The target is a DUF7508 domain-containing protein from a Rhodospirillaceae bacterium: MSIRLDKPWIEFSKQSIDRLTGHLGVYQLANAGKEIIYIGVAGARSRFGLRGELQKWLELDDIATSFFRLEVTMAYKTRHAELLQIFLYDFKRLPLANKNLNVKSMGRLNVG

The starting binder is a nanobody (VHH) of 112 residues: EVQLVESGGGLVQAGGSLRLSCVASGITLSNLALAWYRQPPGNERDWVATIVGGLTVYADSVKGRFTVSRDNAKNTLYLQMNSLEPEDTATYYCWDYYDQIWGQGTLVTVSS

A model of the two together, with the target as the first chain:
Amino acid sequence: MSIRLDKPWIEFSKQSIDRLTGHLGVYQLANAGKEIIYIGVAGARSRFGLRGELQKWLELDDIATSFFRLEVTMAYKTRHAELLQIFLYDFKRLPLANKNLNVKSMGRLNVG
Amino acid sequence: EVQLVESGGGLVQAGGSLRLSCVASGITLSNLALAWYRQPPGNERDWVATIVGGLTVYADSVKGRFTVSRDNAKNTLYLQMNSLEPEDTATYYCWDYYDQIWGQGTLVTVSS
């Protein structure tokens, strides 16, 4: 049984996010009801780590996000897949923002 | 450096079958959360199916007709599509939730 991410929720605000370090790891975004809406990662392609990834969400002005929490880890690939697997096991669906990518235009084009 | 390349699309009559492939380079797929999406002509990109940790989940419109699988030795994600309908006509893309990278897509056209 994989370990769940059970850390306390932090208010999704510029003040809270700008105080983060640029470490690598995984994060969860939640709505006002503390339902998880996105499970994300700050890995090798994340210029400013977890801080940068969360700052991107602030700039998108996505109205659904009220809280976040994170885990610093160098095992971020495995941990990201594990958190998605746990959510699928629990809810038999994806978090809304992981499924509905048309609302979020953060995907990268493959240049090759 | 990371690339996803879809193939296997083509023209098929309704009721037919196709198998799509998504070959990855620069990453190993075996531990990742992966998905198939499709974009019908003139419409937004829609989620089709996700595989993570041996779990699979499908959009209601494709359940029972489509099967996602992974061949770790070939670093390849597959989508087996059976009982195809004209509404399945779309460009199909694979998606890597970790790297957030799209492939170039492969076109499937289902004629009535």
């Amino acid at each position: 049984m994989s370990i769940r991410l059970d850390k306390p929720w932090i208010e999704f605000s510029k003040q809270s996010i700008d105080r983060l370090t640029g470490h690598l790891g995984v994060y969860q975004l939640a709505n006002a009801g503390k339902e998880i809406i996105y499970i994300g990662v700050a890995g090798a392609r994340s210029r400013f780590g977890l801080r940068g990834e969360l700052q991107k969400w602030l700039e998108l002005d996505d109205i659904a996000t009220s809280f976040f929490r994170l885990e610093v880890t160098m095992a971020y690939k495995t941990r990201h897949a594990e958190l998605l697997q746990i959510f699928l096991y629990d809810f038999k669906r994806l978090p809304l923002a992981n499924k509905n990518l048309n609302v979020k235009s953060m995907g990268r084009l493959n240049v090759g | 450096e990371v690339q996803l390349v879809e193939s296997g699309g083509g023209l098929v009559q309704a009721g037919g079958s196709l198998r799509l492939s998504c070959v990855a380079s620069g990453i190993t797929l075996s531990n990742l959360a992966l998905a198939w999406y499709r974009q019908p002509p003139g419409n937004e990109r829609d989620w089709v199916a996700t595989i993570v940790g041996g779990l699979t989940v499908y959009a209601d419109s494709v359940k029972g007709r489509f099967t996602v699988s992974r061949d770790n030795a070939k670093n390849t994600l597959y989508l087996q599509m059976n009982s195809l309908e004209p509404e399945d006509t779309a460009t199909y893309y694979c998606w890597d939730y970790y790297d957030q990278i799209w492939g170039q897509g492969t076109l499937v056209t289902v004629s009535s």

The site is largely helical, running from target Lys77 through Ala81, Leu84, Gln85 and Leu88 to Tyr89, then on to Leu94, Asn98, Lys99 and Leu101. The binder's CDR2 lies around target Gln85, Leu88 and Leu94, its framework covers the stretch from Leu94 to Asn102, and its CDR3 reaches across to target Val41, Arg45 and Lys77. Numbering is sequential along each chain and follows no antibody scheme.

All structures here are computed models, and the effects on binding are predicted from them, not measured. Each mutant is built on and compared with the reference, the best design so far, which initially is the starting nanobody.

According to the prediction, Y97D in CDR3 makes the binder no better or worse at holding the target. Binder Tyr97 rests against target Leu84 and Asn98, whereas the aspartate meets His80 and forms a salt bridge with Lys104. Binder Leu55 also loses target Tyr89. The new charge pair may roughly repay the lost packing. The reference is unchanged.

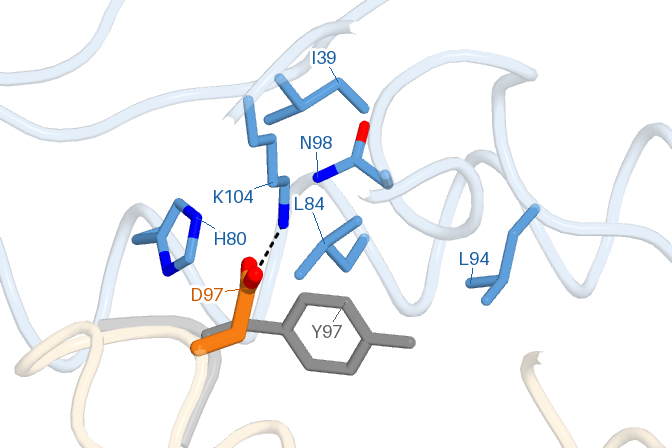
Y97D near target His80, Leu84, Asn98 and Lys104, with the old side chain gray, the new one orange and target residues blue. Dashes in these pictures mark polar contacts in a single prediction; the text follows the consensus of the predictions, so the two can differ.

For this binder, T50V in CDR2 is predicted to hinder binding severely. Valine keeps the threonine's contact with target Leu94 and adds Leu88. Elsewhere, binder Asp46 gains a salt bridge to target Lys99, but binder Tyr37 loses its hydrogen bond to that lysine's backbone. Since the substitution only exchanges a hydroxyl for a methyl, I suspect the hydroxyl matters, although no target partner for it is evident.

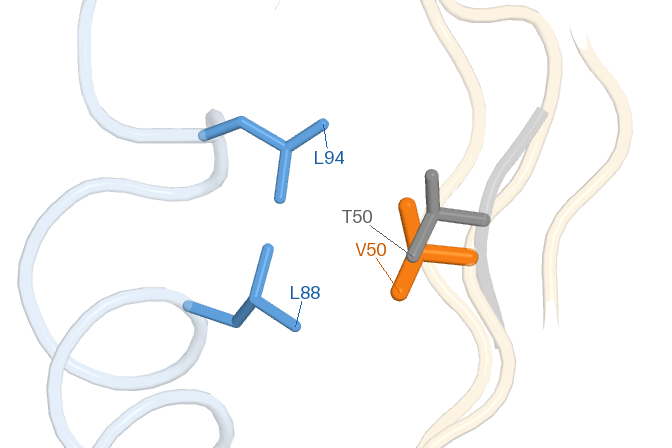
T50V beside target Leu88 and Leu94.

The next mutant combines T50Y with Y98I in CDR3, and the computed verdict is strongly destabilizing for binding. In the reference, binder Thr50 touches target Leu94, and binder Tyr98 lies against target Val41, Tyr76 and Lys77. The mutant cannot be placed reliably on the target, so there are no new contacts to read and no way to divide the blame.

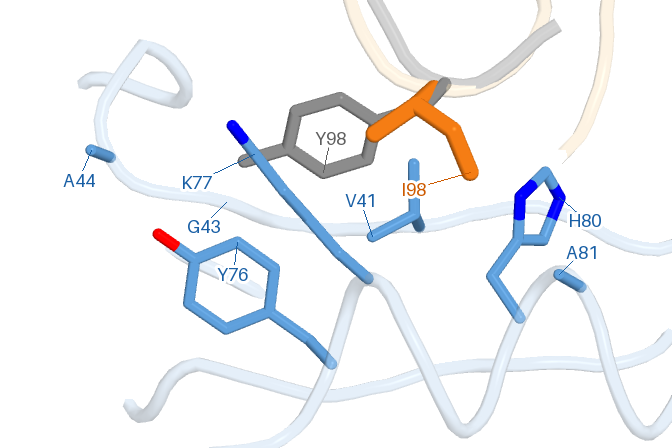
Y98I with target Val41, Tyr76, Lys77 and His80.

T50P together with Y97H is predicted to leave the binder far worse at holding the target. The original residues contact target Leu94 from position 50, and Leu84 and Asn98 from position 97. With both replaced, the model finds no dependable binding arrangement, and this pair alone cannot tell us which substitution is responsible.

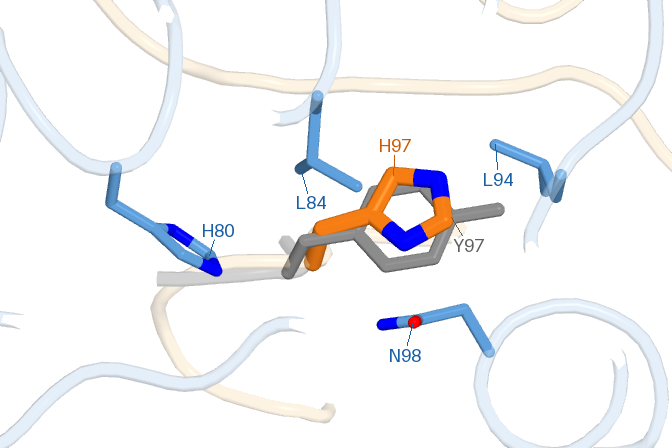
Y97H with target His80, Leu84, Leu94 and Asn98.

On its own, T50P greatly hinders modelled binding. Where threonine sits against target Leu94, proline again leaves the complex too uncertain to interpret, so the previous loss does not require Y97H. Proline removes the hydroxyl and the backbone NH and restricts the main chain, any of which could disturb the base of CDR2.

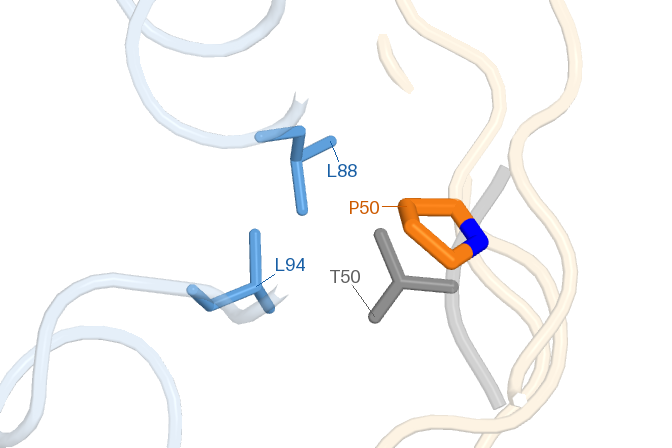
T50P with target Leu88 and Leu94.

With V57L in CDR2 and Y97N in CDR3, the predicted effect is a large destabilization of the complex. The leucine retains valine's contact with target Leu88 and extends to Arg93. The asparagine trades packing against target Leu84 and Asn98 for a hydrogen bond to His80, and binder Leu55 loses target Tyr89. The tolerance of aspartate at 97 casts some suspicion on V57L, but neither substitution is tested alone.

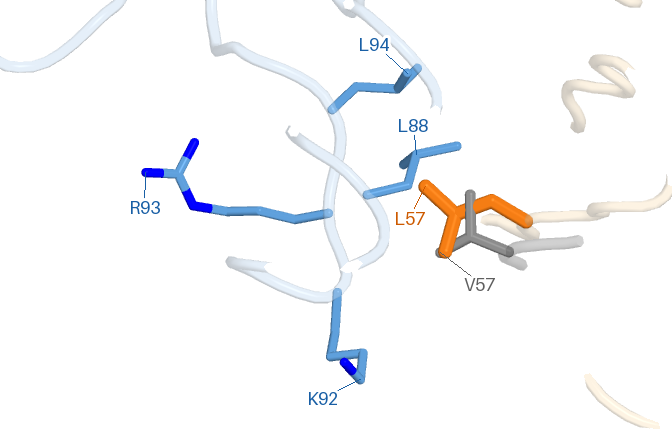
V57L among target Leu88, Lys92, Arg93 and Leu94.

The prediction is that G54S in CDR2 and Q100R in CDR3 make the binder better at holding the target. Binder Gly54 has no consistent contact, and serine only grazes target Gln85. At position 100, glutamine's hydrogen bond to target Tyr38 gives way to an arginine salt bridge with Glu53, despite the like charge of target Lys56 nearby. That bridge is a plausible source of the gain, though the serine may contribute. Both substitutions enter the new reference.

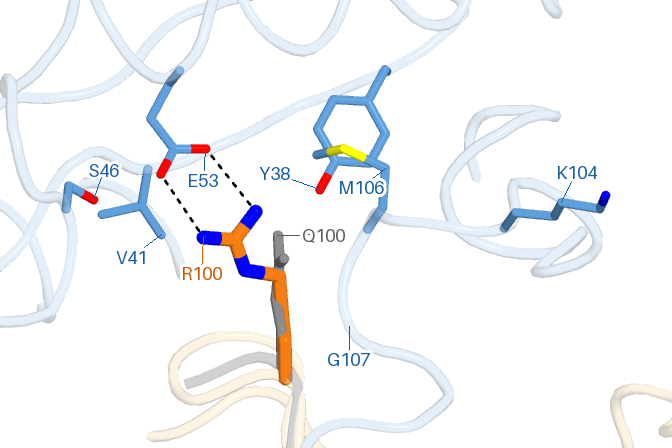
Q100R with target Tyr38, Val41, Ser46 and Glu53.

In this background, T50R is expected to hinder binding badly. Arginine still touches target Leu94, but binder Trp47 loses target Leu94 and Lys99, and binder Tyr37 loses its hydrogen bond to the target Asn98 backbone. Gains elsewhere, including a bond from the binder Ser54 backbone to target Gln85, do not compensate. The long, charged side chain seems to unseat the neighboring framework.

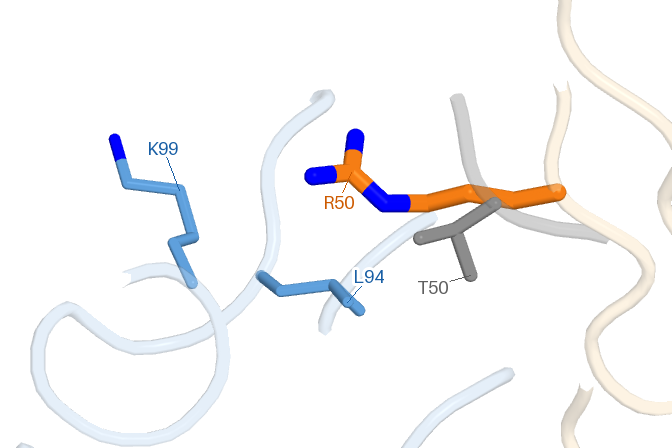
T50R beside target Leu94 and Lys99.

For Y98F, the computed verdict is neutral for binding. Phenylalanine lies against target Val41, Tyr76 and Lys77 just as tyrosine does, which suggests that the phenolic hydroxyl adds little here. The reference keeps its tyrosine.

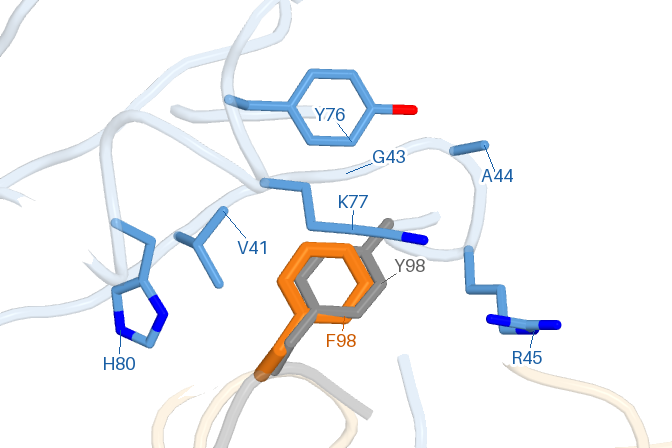
Y98F with target Val41, Arg45, Tyr76 and Lys77.

N31K and L32V, both in CDR1, leave the binder's predicted hold on the target about the same. Position 31 only brushes target Lys77, Thr78 and Ala81, whether it is asparagine or lysine. Valine at 32 picks up target Lys77, where leucine has no persistent partner. These peripheral contacts apparently count for little, and neither substitution is kept.

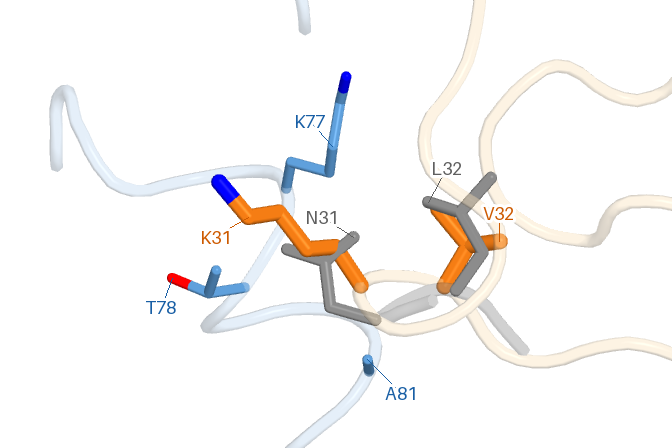
N31K and L32V near target Lys77, Thr78 and Ala81.

Pairing L32Y in CDR1 with I101V in CDR3 is binding-neutral in the model. The tyrosine reaches target Lys77, and the valine settles against target Asn110, which isoleucine only skims. Binder Arg100 gains a hydrogen bond to the target Val41 backbone, while binder Leu55 and Tyr97 lose target Tyr89 and Leu84, respectively. Gains and losses may cancel, and the reference stands.

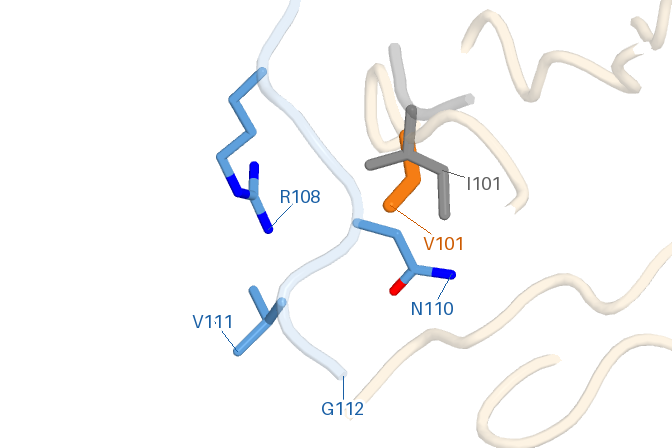
I101V near target Arg108, Asn110, Val111 and Gly112.

The change to T50D and Y98P is computed to be destabilizing for binding. Aspartate stays against target Leu94, an awkward neighbor for a charge, while proline keeps target Val41 and exchanges Tyr76 and Lys77 for His80. Binder Val52 and Tyr97 gain some packing, but binder Asp99 loses its salt bridge to target Arg45. As with T50R, the framework lets go of target Leu94 and the Asn98 backbone, which hints at position 50 without isolating it.

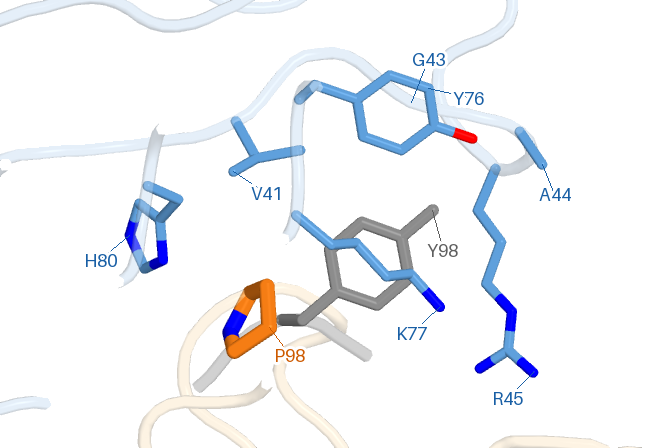
Y98P with target Val41, Tyr76, Lys77 and His80.

According to the prediction, W95G and Y98D in CDR3 make the binder much worse at holding the target. Binder Trp95, which touches target Gly107 in the current reference, becomes a glycine with no lasting contact. The aspartate keeps target Val41, loses Tyr76 and Lys77, and pairs with Lys104. The whole binder shifts, breaking its Tyr37 hydrogen bonds to the target backbone and its Leu55 contact with target Gln85. The tryptophan may be a structural support, although the new charge could also drive the movement.

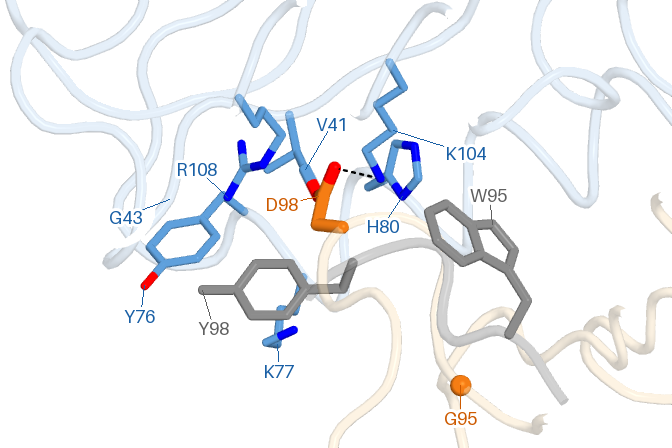
Y98D and W95G with target Val41, Tyr76, Lys77 and Lys104.

Within CDR2, T50V plus V52M is predicted to hinder binding greatly. Binder Val52 normally nestles among target Ala81, Gln85 and Leu88, with binder Thr50 on target Leu94, but this mutant yields no trustworthy complex. T50V alone is already very damaging in the starting design, so we learn little about methionine.

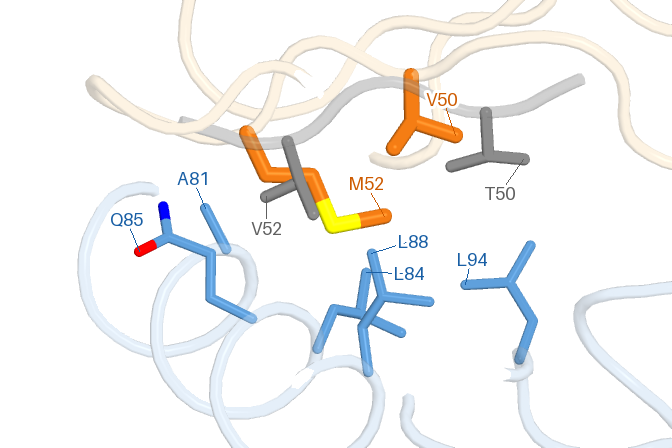
V52M and T50V with target Ala81, Gln85, Leu88 and Leu94.

For V52I with V57D, also in CDR2, the modelled verdict is destabilizing for binding. Isoleucine keeps target Gln85 and gains Leu84, but gives up Ala81 and Leu88. Aspartate remains on target Leu88, putting a carboxylate where valine offers a nonpolar surface. Either a poorer fit at 52 or the cost of desolvating a charge at 57 could explain the loss.

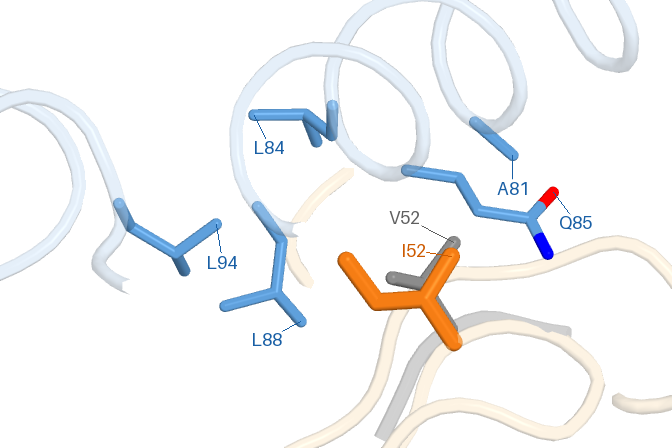
V52I among target Ala81, Leu84, Gln85 and Leu88.

Y98A in CDR3 is predicted to make the binder better at holding the target. Alanine keeps only target Lys77, dropping the ring's contacts with Val41 and Tyr76. Meanwhile, binder Asp99 switches its salt bridge from target Arg45 to Lys77, and binder Ala33 comes against target Ala81. My inference is that removing the ring lets the binder settle closer to the helix. Isoleucine, proline and aspartate also remove it, but bring branching, rigidity or charge, and each comes with a second substitution. Y98A joins the reference.

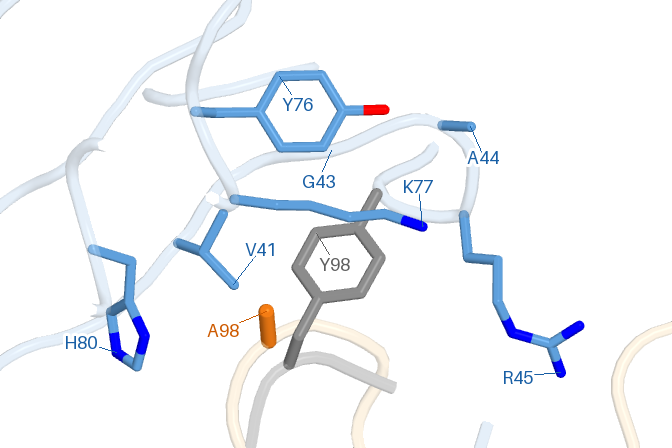
Y98A with target Val41, Arg45, Tyr76 and Lys77.

For this binder, T50I with L55F in CDR2 is expected to hinder binding severely. Both positions keep their target partners, Leu94 for isoleucine and Gln85, Leu88 and Tyr89 for phenylalanine, so the direct contacts explain little. Binder Tyr97 moves from target Asn98 to Leu94, and binder Tyr37 again loses its bond to the Asn98 backbone. This resembles other position 50 mutants, though phenylalanine may share the blame. Neither substitution is kept.

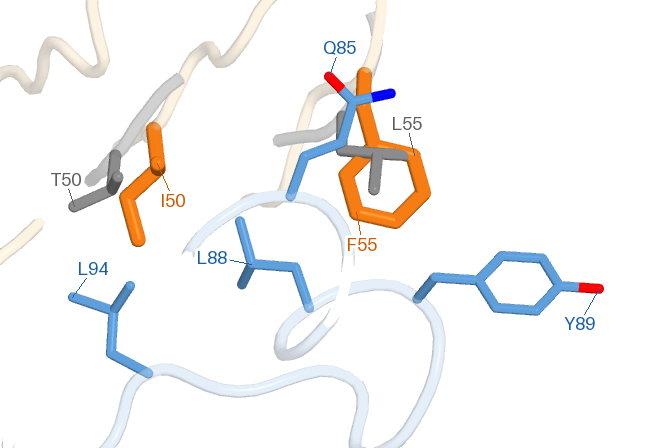
L55F and T50I with target Gln85, Leu88, Tyr89 and Leu94.

The best design overall carries G54S, Y98A and Q100R. Its interface is modelled with confidence, and it is predicted to bind far better than the starting nanobody.

Its sequence is: EVQLVESGGGLVQAGGSLRLSCVASGITLSNLALAWYRQPPGNERDWVATIVGSLTVYADSVKGRFTVSRDNAKNTLYLQMNSLEPEDTATYYCWDYADRIWGQGTLVTVSS

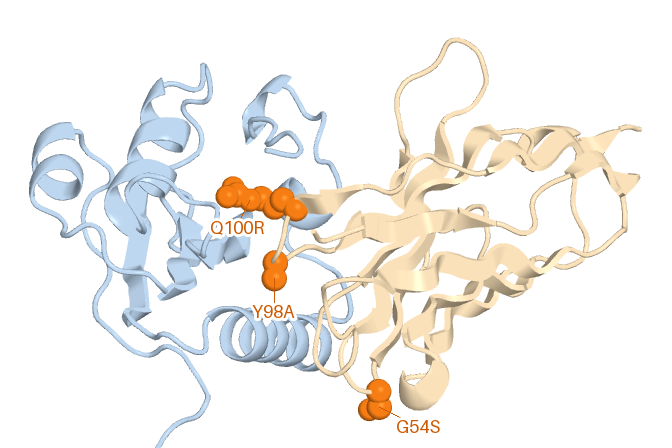
The final complex, with the target pale blue, the binder pale orange and the side chains that differ from the start as orange spheres.

The predictions favor a binder that covers this target's helical face with modestly sized hydrophobic side chains. Binder Val52, Leu55 and Val57 converge on target Leu88, and every mutant that enlarges or charges one of them fares worse, though always alongside another substitution. Aromatics carry the adjoining patch: binder Trp47 lies on target Leu94 and Lys99, while binder Tyr37, Trp95 and Trp102 gather around target Leu101. The hydrogen bonds from binder Tyr37 to the backbone of target Asn98 and Lys99 look worth preserving, since their loss recurs among the poorer mutants.

At binder position 50, the predictions favor threonine, which is both compact and polar. Valine, proline and arginine each do great harm alone, and the pairs containing tyrosine, aspartate or isoleucine all lose ground.

In CDR3, the favored arrangement is a small alanine at 98, an aspartate at 99 paired with target Lys77, and an arginine at 100 reaching target Glu53, although the arginine's benefit is seen only together with binder Ser54. Binder positions 31, 32 and 101 accept the substitutions tried without predicted gain, as does 97 with aspartate. The things to avoid are replacing binder Thr50, stripping Trp95 while putting a charge at 98, and adding contacts at the expense of the framework's grip.